# Mutating a nanobody against a fungal zinc-binding domain protein

The target is a reverse transcriptase zinc-binding domain-containing protein from the fungal family Physalacriaceae, possibly just one domain of it.

Target sequence: MLLPFYDQHAPPEHPYLRASSAYSALVQLYARSDQLDTTYTRFRRFGNVSPMCISGCDALETVHHVFVSCPAYNAFRQHATQILITETSRILDSAEVPLLICRSFLQVVRRLFEDGPNWPQSLSRFYLGLTPPLPALTGSTGAKTSRLLVRIAHTWHTSCIRLAGRIWAEYRRTVRPAPSKKKTNVVAIDLPSFLSPLLLS

The binder is a nanobody of 118 residues, numbered sequentially rather than by an antibody scheme.

Starting sequence: QVQLVESGGGLVQPGGSLRLSCVASGFTSSFYMLNWFRQAPGKEREFVAGVFYPEGFTYYADSVKGRFTVSRDDAKNTVYLQMNSLKPEDTGVYYCKRRSDDLKGSLWGQGTQVTVSS

Modelled complex:
Amino acid sequence: MLLPFYDQHAPPEHPYLRASSAYSALVQLYARSDQLDTTYTRFRRFGNVSPMCISGCDALETVHHVFVSCPAYNAFRQHATQILITETSRILDSAEVPLLICRSFLQVVRRLFEDGPNWPQSLSRFYLGLTPPLPALTGSTGAKTSRLLVRIAHTWHTSCIRLAGRIWAEYRRTVRPAPSKKKTNVVAIDLPSFLSPLLLS
Amino acid sequence: QVQLVESGGGLVQPGGSLRLSCVASGFTSSFYMLNWFRQAPGKEREFVAGVFYPEGFTYYADSVKGRFTVSRDDAKNTVYLQMNSLKPEDTGVYYCKRRSDDLKGSLWGQGTQVTVSS
Repeated sequence: MLLPFYDQHAPPEHPYLRASSAYSALVQLYARSDQLDTTYTRFRRFGNVSPMCISGCDALETVHHVFVSCPAYNAFRQHATQILITETSRILDSAEVPLLICRSFLQVVRRLFEDGPNWPQSLSRFYLGLTPPLPALTGSTGAKTSRLLVRIAHTWHTSCIRLAGRIWAEYRRTVRPAPSKKKTNVVAIDLPSFLSPLLLS
Repeated sequence: QVQLVESGGGLVQPGGSLRLSCVASGFTSSFYMLNWFRQAPGKEREFVAGVFYPEGFTYYADSVKGRFTVSRDDAKNTVYLQMNSLKPEDTGVYYCKRRSDDLKGSLWGQGTQVTVSS
């Protein structure tokens, strides 16, 4: 079984996945089940193609490389990081969270889309809809503290899923310039081209 | 004793620029969050831009990203909001708000009026 992240069971349910775009949700499903197709996965499967990054990086084009490491998508990650810092700062400020704790959250979020020590094994898994552990809130585990942590976690998960969808859409556009029938009128309804059987050829 | 004073507001045509200043005095801490907010008549105060020091994280609302820039002059204890490509929707009273570890809670400035009118 090739579901290394979930021990072959269904991916974890996240409430905001049901309210997010269908494209981003499908990217999550395929990422979590190791079904995203890169040059490295094609090389492993067929052996008749280069496993190297199509963007010209001196690196294997793994799924992790595409989402986390490839410089071609640095602008996407930087933009998403800026949005997430903004949203996290607003939540922390409105709840009057002590500044030392705010610092801890902001230091985690600024590198959320990068490999680093805040992630288990120092590997970012944001494209699976996961986040690093949230910093502890000093003191209470009461209802107000729990709601604040839920708001922050929801914000972080939503950003991870959105960024993963955007990077994957751009990757597919670069690797396979869109045929005329790929673009549709409704963002959330269309089946992404990477999920069609034609992409497996 | 401690205070924040905004300045630099005024009347400007669409597409114009203004630079707001938030001068902090009486503070001893270098560990703070300073955020710009704005309030249009009849609307709730909304976040515009901010900075978290000492790390220097800057962050912006989507509506102003690319047009507004936060900067700081450490020697003058002043945080600036450079506002370019101004639109009528940017009209409002602009406030700076500081939270720092030498304050209880937040301190707000008095506000400065920005009017963008064609």

The site spans the target's Gln82 to Arg110 and is mostly helical, with Glu96 and Val97 in a loop. It mixes greasy side chains such as Ile85, Leu99 and Leu106 with charged ones such as Asp93 and Arg103.

Nothing here has been tested in a laboratory: all structures and effects on binding come from computation. Each design is built on the current lead, initially the starting sequence, and compared with it.

## 1. Positions 31, 59 and 106

Is putting valine in place of both Phe31 and Tyr59, with leucine in place of Ser106, harmful or helpful to the modelled complex?

Result: Very harmful. In the lead, the binder's Phe31 rests on the target's Leu99, Leu100 and Arg103, and its Tyr59 on Ile85, Thr86 and Ser89. Its Ser106 only grazes the target's Glu96. The variant yields no reliable complex. Shrinking both aromatic residues may remove too much surface, but the mutations cannot be judged separately.

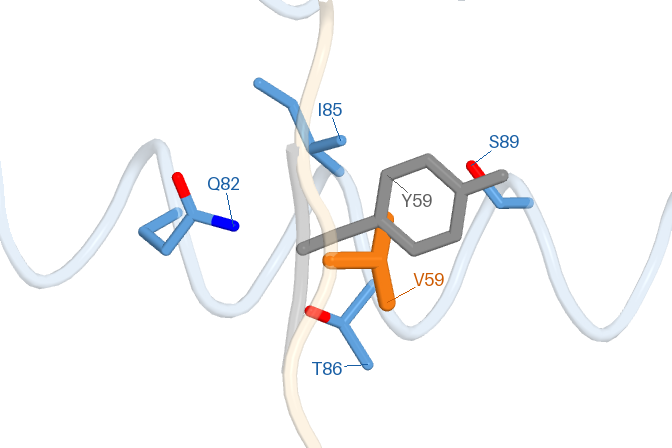
Valine (orange) in place of Tyr59 (gray), with the target's Gln82, Ile85, Thr86 and Ser89 in blue. Here and below, any dashes link polar atoms that lie close in one sampled model; the description keeps to bonds found in a majority of the models.

## 2. Position 99

Is predicted binding gained or reduced with glutamine in place of Arg99?

Result: Greatly reduced. The binder's Arg99, in CDR3, lies against the target's Glu96 and hydrogen bonds to the backbone of Glu96 and Val97. With glutamine, the nanobody cannot be placed with confidence. A shorter, neutral side chain probably serves this acidic loop poorly.

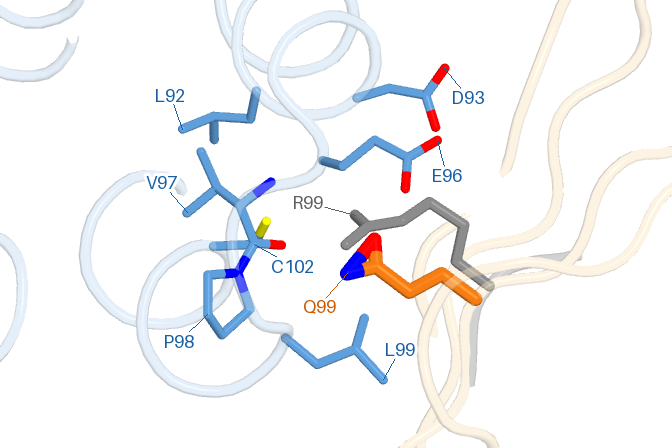
Glutamine in place of Arg99, near the target's Asp93, Glu96 and Val97.

## 3. Position 35

Does leucine in place of Asn35 damage the predicted interface?

Result: Yes, binding likely suffers. The binder's Asn35, in CDR1, hydrogen bonds to the target's Asp93. Leucine still touches that residue but cannot donate a bond, which presumably leaves the carboxylate partly covered and less well satisfied.

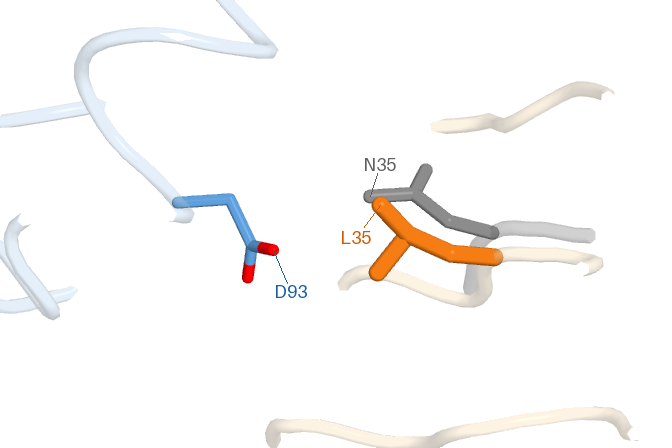
Leucine in place of Asn35, beside the target's Asp93.

## 4. Position 99

What does tyrosine in place of Arg99 do to the computed strength of the complex?

Result: Weakens it severely. Arginine's bonds to the backbone of the target's Glu96 and Val97 give way to an uncertain binding arrangement. Tyrosine is large, so bulk alone does not seem to replace a flexible, positively charged side chain.

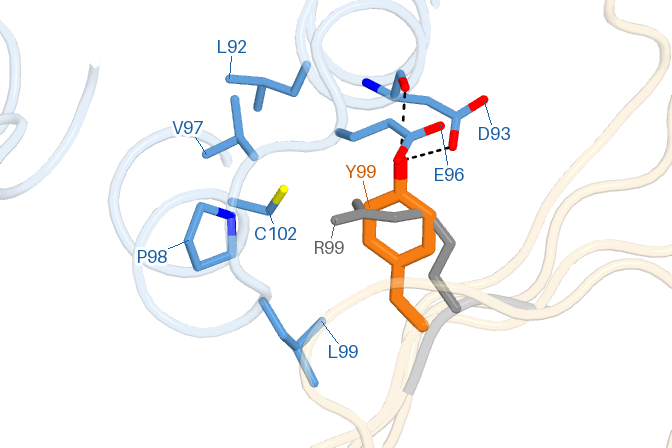
Tyrosine in place of Arg99, near the target's Asp93, Glu96 and Val97.

## 5. Position 31

Is tyrosine in place of Phe31 a help, a hindrance or neither for predicted binding?

Result: A hindrance. Phenylalanine packs against the target's Leu99, Leu100 and Arg103, whereas tyrosine only brushes Leu99 and Arg103. The binder's Glu55 also loses its hydrogen bond to the target's Gln107. The added hydroxyl may sit badly on this leucine-rich patch.

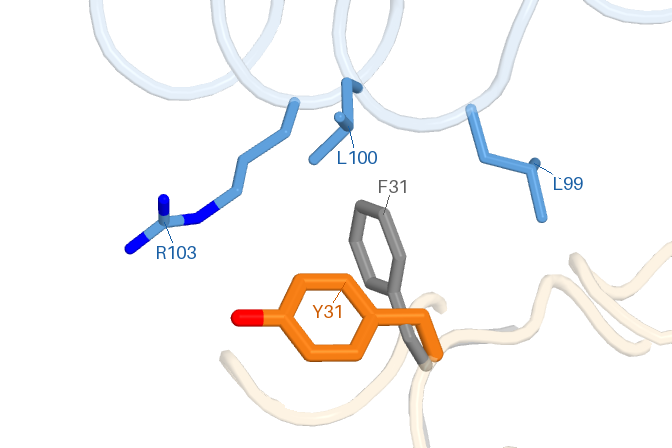
Tyrosine in place of Phe31, with the target's Leu99, Leu100 and Arg103.

## 6. Position 31

Does isoleucine in place of Phe31 represent an improvement in predicted binding?

Result: Yes, an improvement, and this design becomes the current lead. Isoleucine touches the target's Leu99, Leu100 and Arg103 more lightly than phenylalanine does, so its own contacts do not explain the gain. However, the binder's Pro54 now meets the target's Arg103. A smaller nonpolar residue may let the neighboring CDR2 loop settle closer.

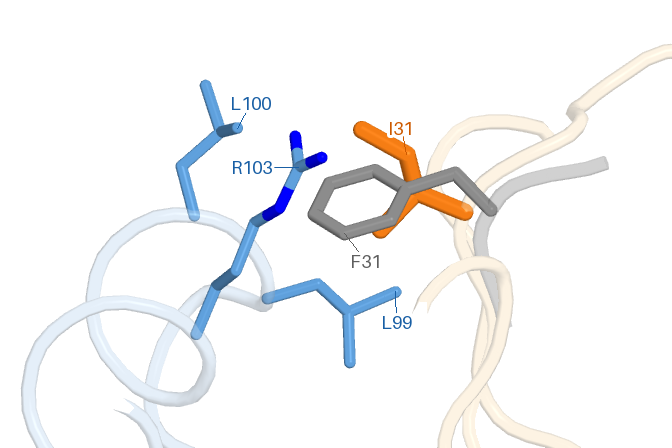
Isoleucine in place of Phe31, with the target's Leu99, Leu100 and Arg103.

## 7. Position 99

Is lysine in place of Arg99 harmful or helpful to the modelled complex?

Result: Harmful. In the current lead, Arg99 forms a salt bridge with the target's Asp93, bonds to the backbone of Glu96 and Val97, and leans on Glu96 and Leu99. Lysine keeps the Val97 bond and the Leu99 contact, but pairs with Glu96 instead of Asp93. The binder's Phe52 also loses the target's Cys102, and its Pro54 loses Arg103. Charge appears to be only part of the requirement, since arginine's forked tip can bridge more partners.

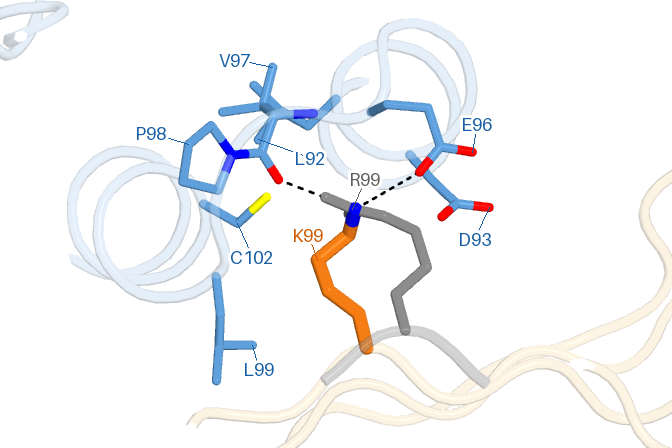
Lysine in place of Arg99, near the target's Asp93, Glu96, Val97 and Leu99.

## 8. Positions 59, 99 and 101

Is predicted binding gained or reduced with valine in place of Tyr59, methionine in place of Arg99 and tyrosine in place of Asp101?

Result: Sharply reduced, and no dependable complex emerges. The binder's Asp101 has only a glancing contact with the target's Leu99, while Tyr59 covers the helix around Thr86 and Arg99 pairs with Asp93. Losing arginine is a plausible cause, given the earlier single mutations, but the others may contribute.

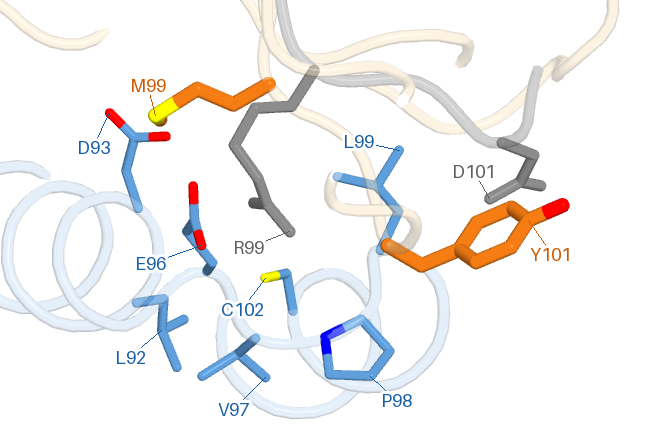
Methionine in place of Arg99 and tyrosine in place of Asp101, overlaid on the lead's pose near the target's Asp93, Glu96 and Leu99.

## 9. Position 31

Does glutamine in place of Ile31 damage the predicted interface?

Result: Yes, binding is expected to suffer. Glutamine packs against the target's Leu99 but gives up isoleucine's light contacts with Leu100 and Arg103. As with tyrosine, a polar group seems unwelcome beside these leucines.

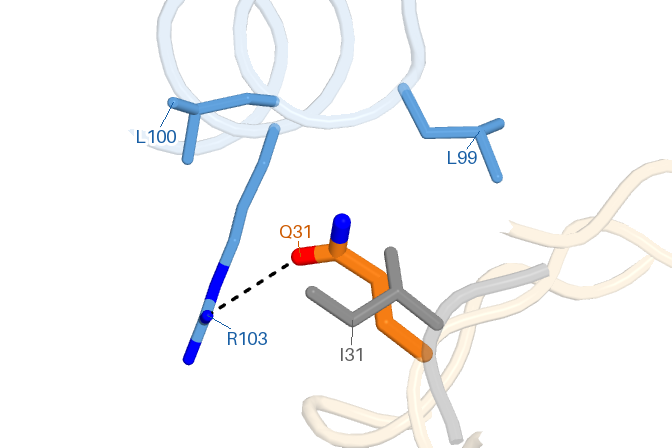
Glutamine in place of Ile31, with the target's Leu99, Leu100 and Arg103.

## 10. Positions 31, 59 and 97

What do valine in place of Ile31, tryptophan in place of Tyr59 and tyrosine in place of Lys97 do to the computed strength of the complex?

Result: They weaken it greatly. Valine no longer reaches the target's Leu100, and tryptophan keeps Thr86 and Ser89 but misses Ile85. Tyrosine makes no lasting contact where the binder's Lys97 had a salt bridge with the target's Asp93. The binder's Phe52 also leaves the target's Cys102, and Arg99 loses its bond to the Glu96 backbone. The missing salt bridge is a suspect, though its effect is not isolated.

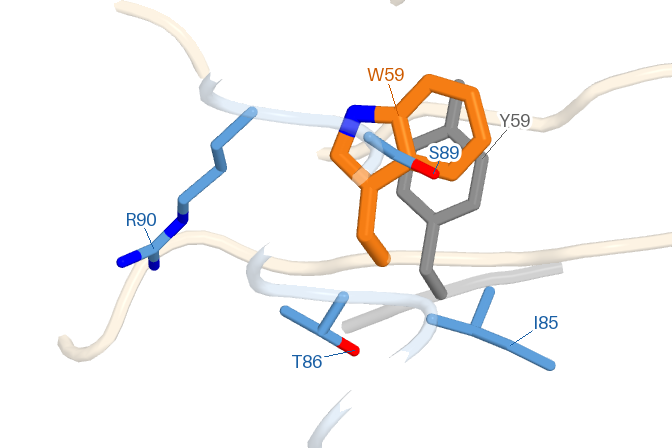
Tryptophan in place of Tyr59, with the target's Ile85, Thr86, Ser89 and Arg90.

## 11. Positions 52, 57 and 105

Is leucine in place of both Phe52 and Phe57, with glutamate in place of Gly105, a help, a hindrance or neither for predicted binding?

Result: A major hindrance, leaving the nanobody's position uncertain. In the lead, Phe52 covers the target's Leu99, Cys102, Arg103 and Leu106, and Phe57 continues along Leu106, Gln107 and Arg110. Leucines may be too small to span this helix. The binder's Gly105 just skims the target's Glu96, so glutamate there could also add repulsion.

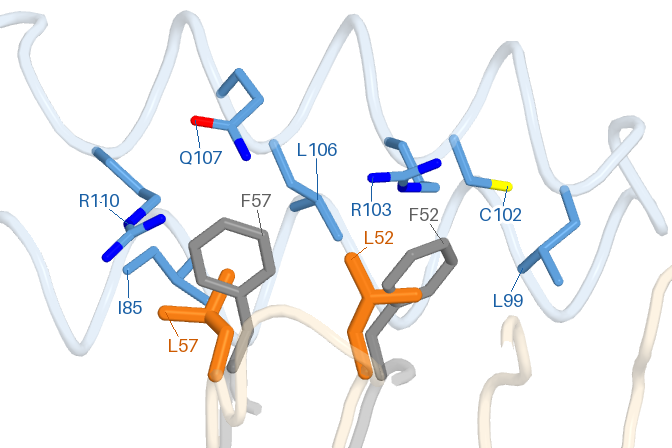
Leucine in place of Phe52 and Phe57, along the target's Cys102, Arg103, Leu106 and Arg110.

## 12. Position 99

Does tyrosine in place of Arg99, now alongside Ile31, improve predicted binding?

Result: No, it is a large regression. This time tyrosine has a defined position, bonding to the backbone of the target's Glu96 and Val97 and lying against both residues and Leu99. What disappears is arginine's salt bridge with Asp93, which suggests that backbone bonds and packing cannot make up for the charge.

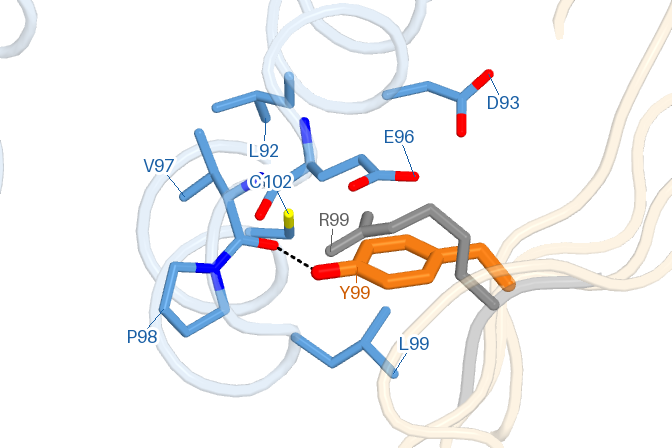
Tyrosine in place of Arg99, near the target's Asp93, Glu96, Val97 and Leu99.

## 13. Positions 31, 99 and 100

Is putting phenylalanine in place of Ile31, glycine in place of Arg99 and aspartate in place of Ser100 harmful or helpful to the modelled complex?

Result: Very harmful, with no credible binding arrangement. Phenylalanine undoes the earlier gain beside the target's leucines, and glycine removes the side chain that pairs with Asp93. Aspartate replaces a serine that hardly meets the target's Leu99 and brings negative charge toward an acidic region. Any of these could contribute.

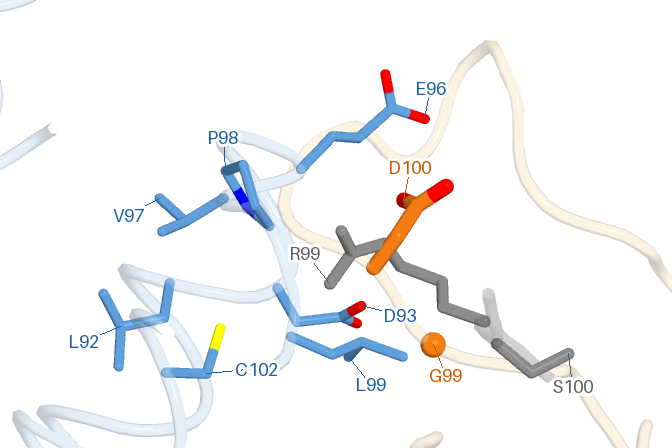
Glycine in place of Arg99 and aspartate in place of Ser100, overlaid on the lead's pose near the target's Asp93, Glu96 and Leu99.

## 14. Positions 31, 52 and 99

Is predicted binding gained or reduced with tyrosine in place of both Ile31 and Arg99, and methionine in place of Phe52?

Result: Greatly reduced, and the complex is too uncertain to read new contacts from. Each tyrosine has already done poorly alone, one by the target's leucines and the other by its acidic loop. Methionine removes the ring lying over the target's Cys102 and Leu106, but its share of the loss is unknown.

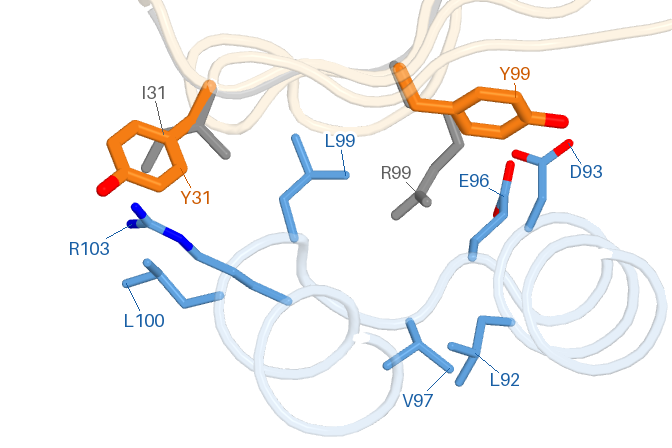
Tyrosine in place of Arg99 and Ile31, overlaid on the lead's pose near the target's Asp93, Glu96, Leu99 and Leu100.

## 15. Positions 31, 55 and 59

Do leucine in place of Ile31, tyrosine in place of Glu55 and threonine in place of Tyr59 damage the predicted interface?

Result: No, they likely benefit binding, and this design becomes the current lead. Leucine packs against the target's Leu99 and Leu100, which isoleucine only grazes. Tyr55 gives up glutamate's salt bridge with the target's Arg103 and its bond to Gln107, but stays against Arg103 and gains a backbone hydrogen bond with Arg110. Threonine retains the target's Ile85 and Thr86 while losing Ser89.

Elsewhere, the binder's Met33 gains the target's Leu99 and Cys102. Pro54 leaves the target's Arg103, and the binder's Arg99 loses its Leu99 contact and Glu96 backbone bond. Better nonpolar packing may outweigh these losses, but the credit belongs to the combination.

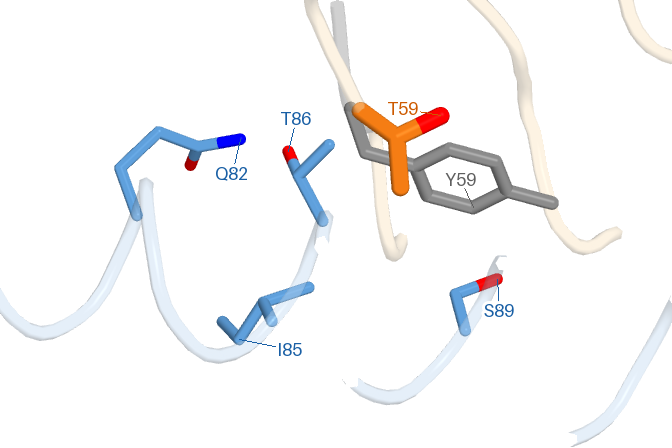
Threonine in place of Tyr59, with the target's Gln82, Ile85, Thr86 and Ser89.

## 16. Positions 55, 59 and 99

What do tryptophan in place of Tyr55, glutamate in place of Thr59 and lysine in place of Arg99 do to the computed strength of the complex?

Result: They weaken it severely, and no trustworthy structure results. Lysine has already fallen short of arginine near the target's Asp93. Glutamate puts a charge where threonine meets the target's Ile85 and Thr86, and tryptophan might crowd Arg103. Their separate effects remain unresolved.

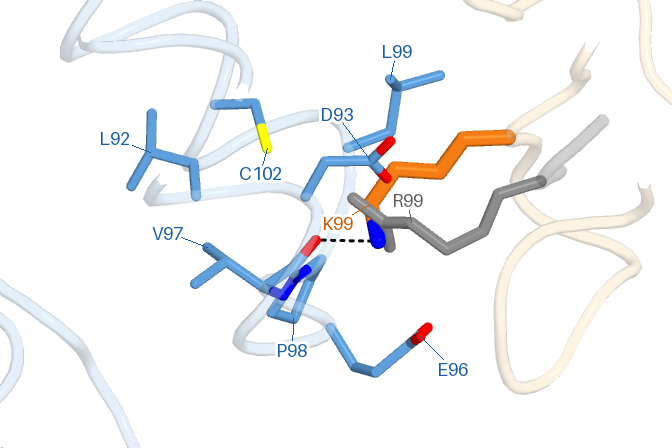
Lysine in place of Arg99, near the target's Asp93, Glu96 and Val97.

## 17. Positions 52, 55 and 99

Is valine in place of both Phe52 and Arg99, with tryptophan in place of Tyr55, a help, a hindrance or neither for predicted binding?

Result: A major hindrance, with no convincing placement on the target. Valine is probably too short to cover the target's Leu99 to Leu106 as Phe52 does, and it cannot reproduce arginine's salt bridge with Asp93. These losses obscure whether tryptophan suits the spot beside the target's Arg103.

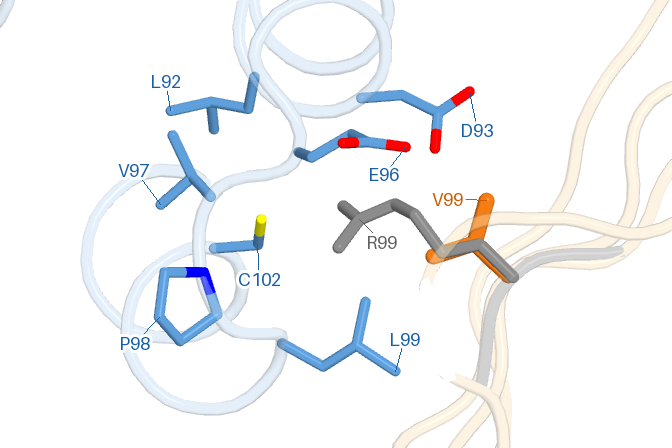
Valine in place of Arg99, overlaid on the lead's pose near the target's Asp93, Glu96 and Val97.

## 18. Position 59

Does phenylalanine in place of Thr59 represent an improvement in predicted binding?

Result: Yes, an improvement, and it is carried forward. Phenylalanine keeps threonine's contacts with the target's Ile85 and Thr86, recovers Ser89 and reaches Leu106. Its nonpolar ring appears to fill the space between the two helices.

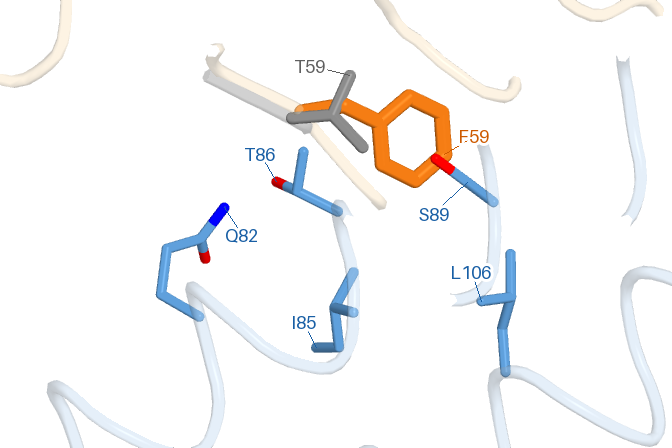
Phenylalanine in place of Thr59, with the target's Ile85, Thr86, Ser89 and Leu106.

## What this target wants from a binder

Design 18 is the best overall, with a confidently modelled interface and predicted binding far better than at the start. It carries leucine in place of Phe31, tyrosine in place of Glu55 and phenylalanine in place of Tyr59.

Final sequence: QVQLVESGGGLVQPGGSLRLSCVASGFTSSLYMLNWFRQAPGKEREFVAGVFYPYGFTFYADSVKGRFTVSRDDAKNTVYLQMNSLKPEDTGVYYCKRRSDDLKGSLWGQGTQVTVSS

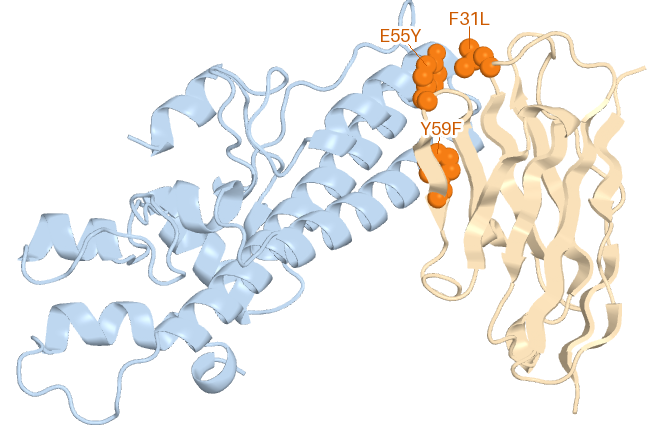
The final complex, with the target pale blue, the binder pale orange and the side chains that differ from the start as orange spheres.

Around the target's Asp93 and Glu96, the predictions favor positive charges and hydrogen bond donors: the binder's Arg99, Lys97 and Asn35. The case is strongest for Arg99, where every replacement does worse, even lysine. Lys97 is mutated only in combination.

Along the helices, they favor an aromatic CDR2. The binder's Phe52 and Phe57 cover the target from Leu99 to Arg110, Tyr55 packs and hydrogen bonds with Arg103, and Phe59 links Ile85 with Leu106. Of these, only Phe59 is supported by a single mutation. The binder's Met33 and Phe47 add packing, and backbone hydrogen bonds tie its Thr58 and Tyr60 to the target's Gln82 and Thr86.

Beside the target's Leu99 and Leu100, the predictions favor isoleucine or leucine at binder position 31. They argue against polar groups there, against swapping Asn35 for a greasy residue, against giving up Arg99 and, more tentatively, against shrinking the rings at positions 52 and 57.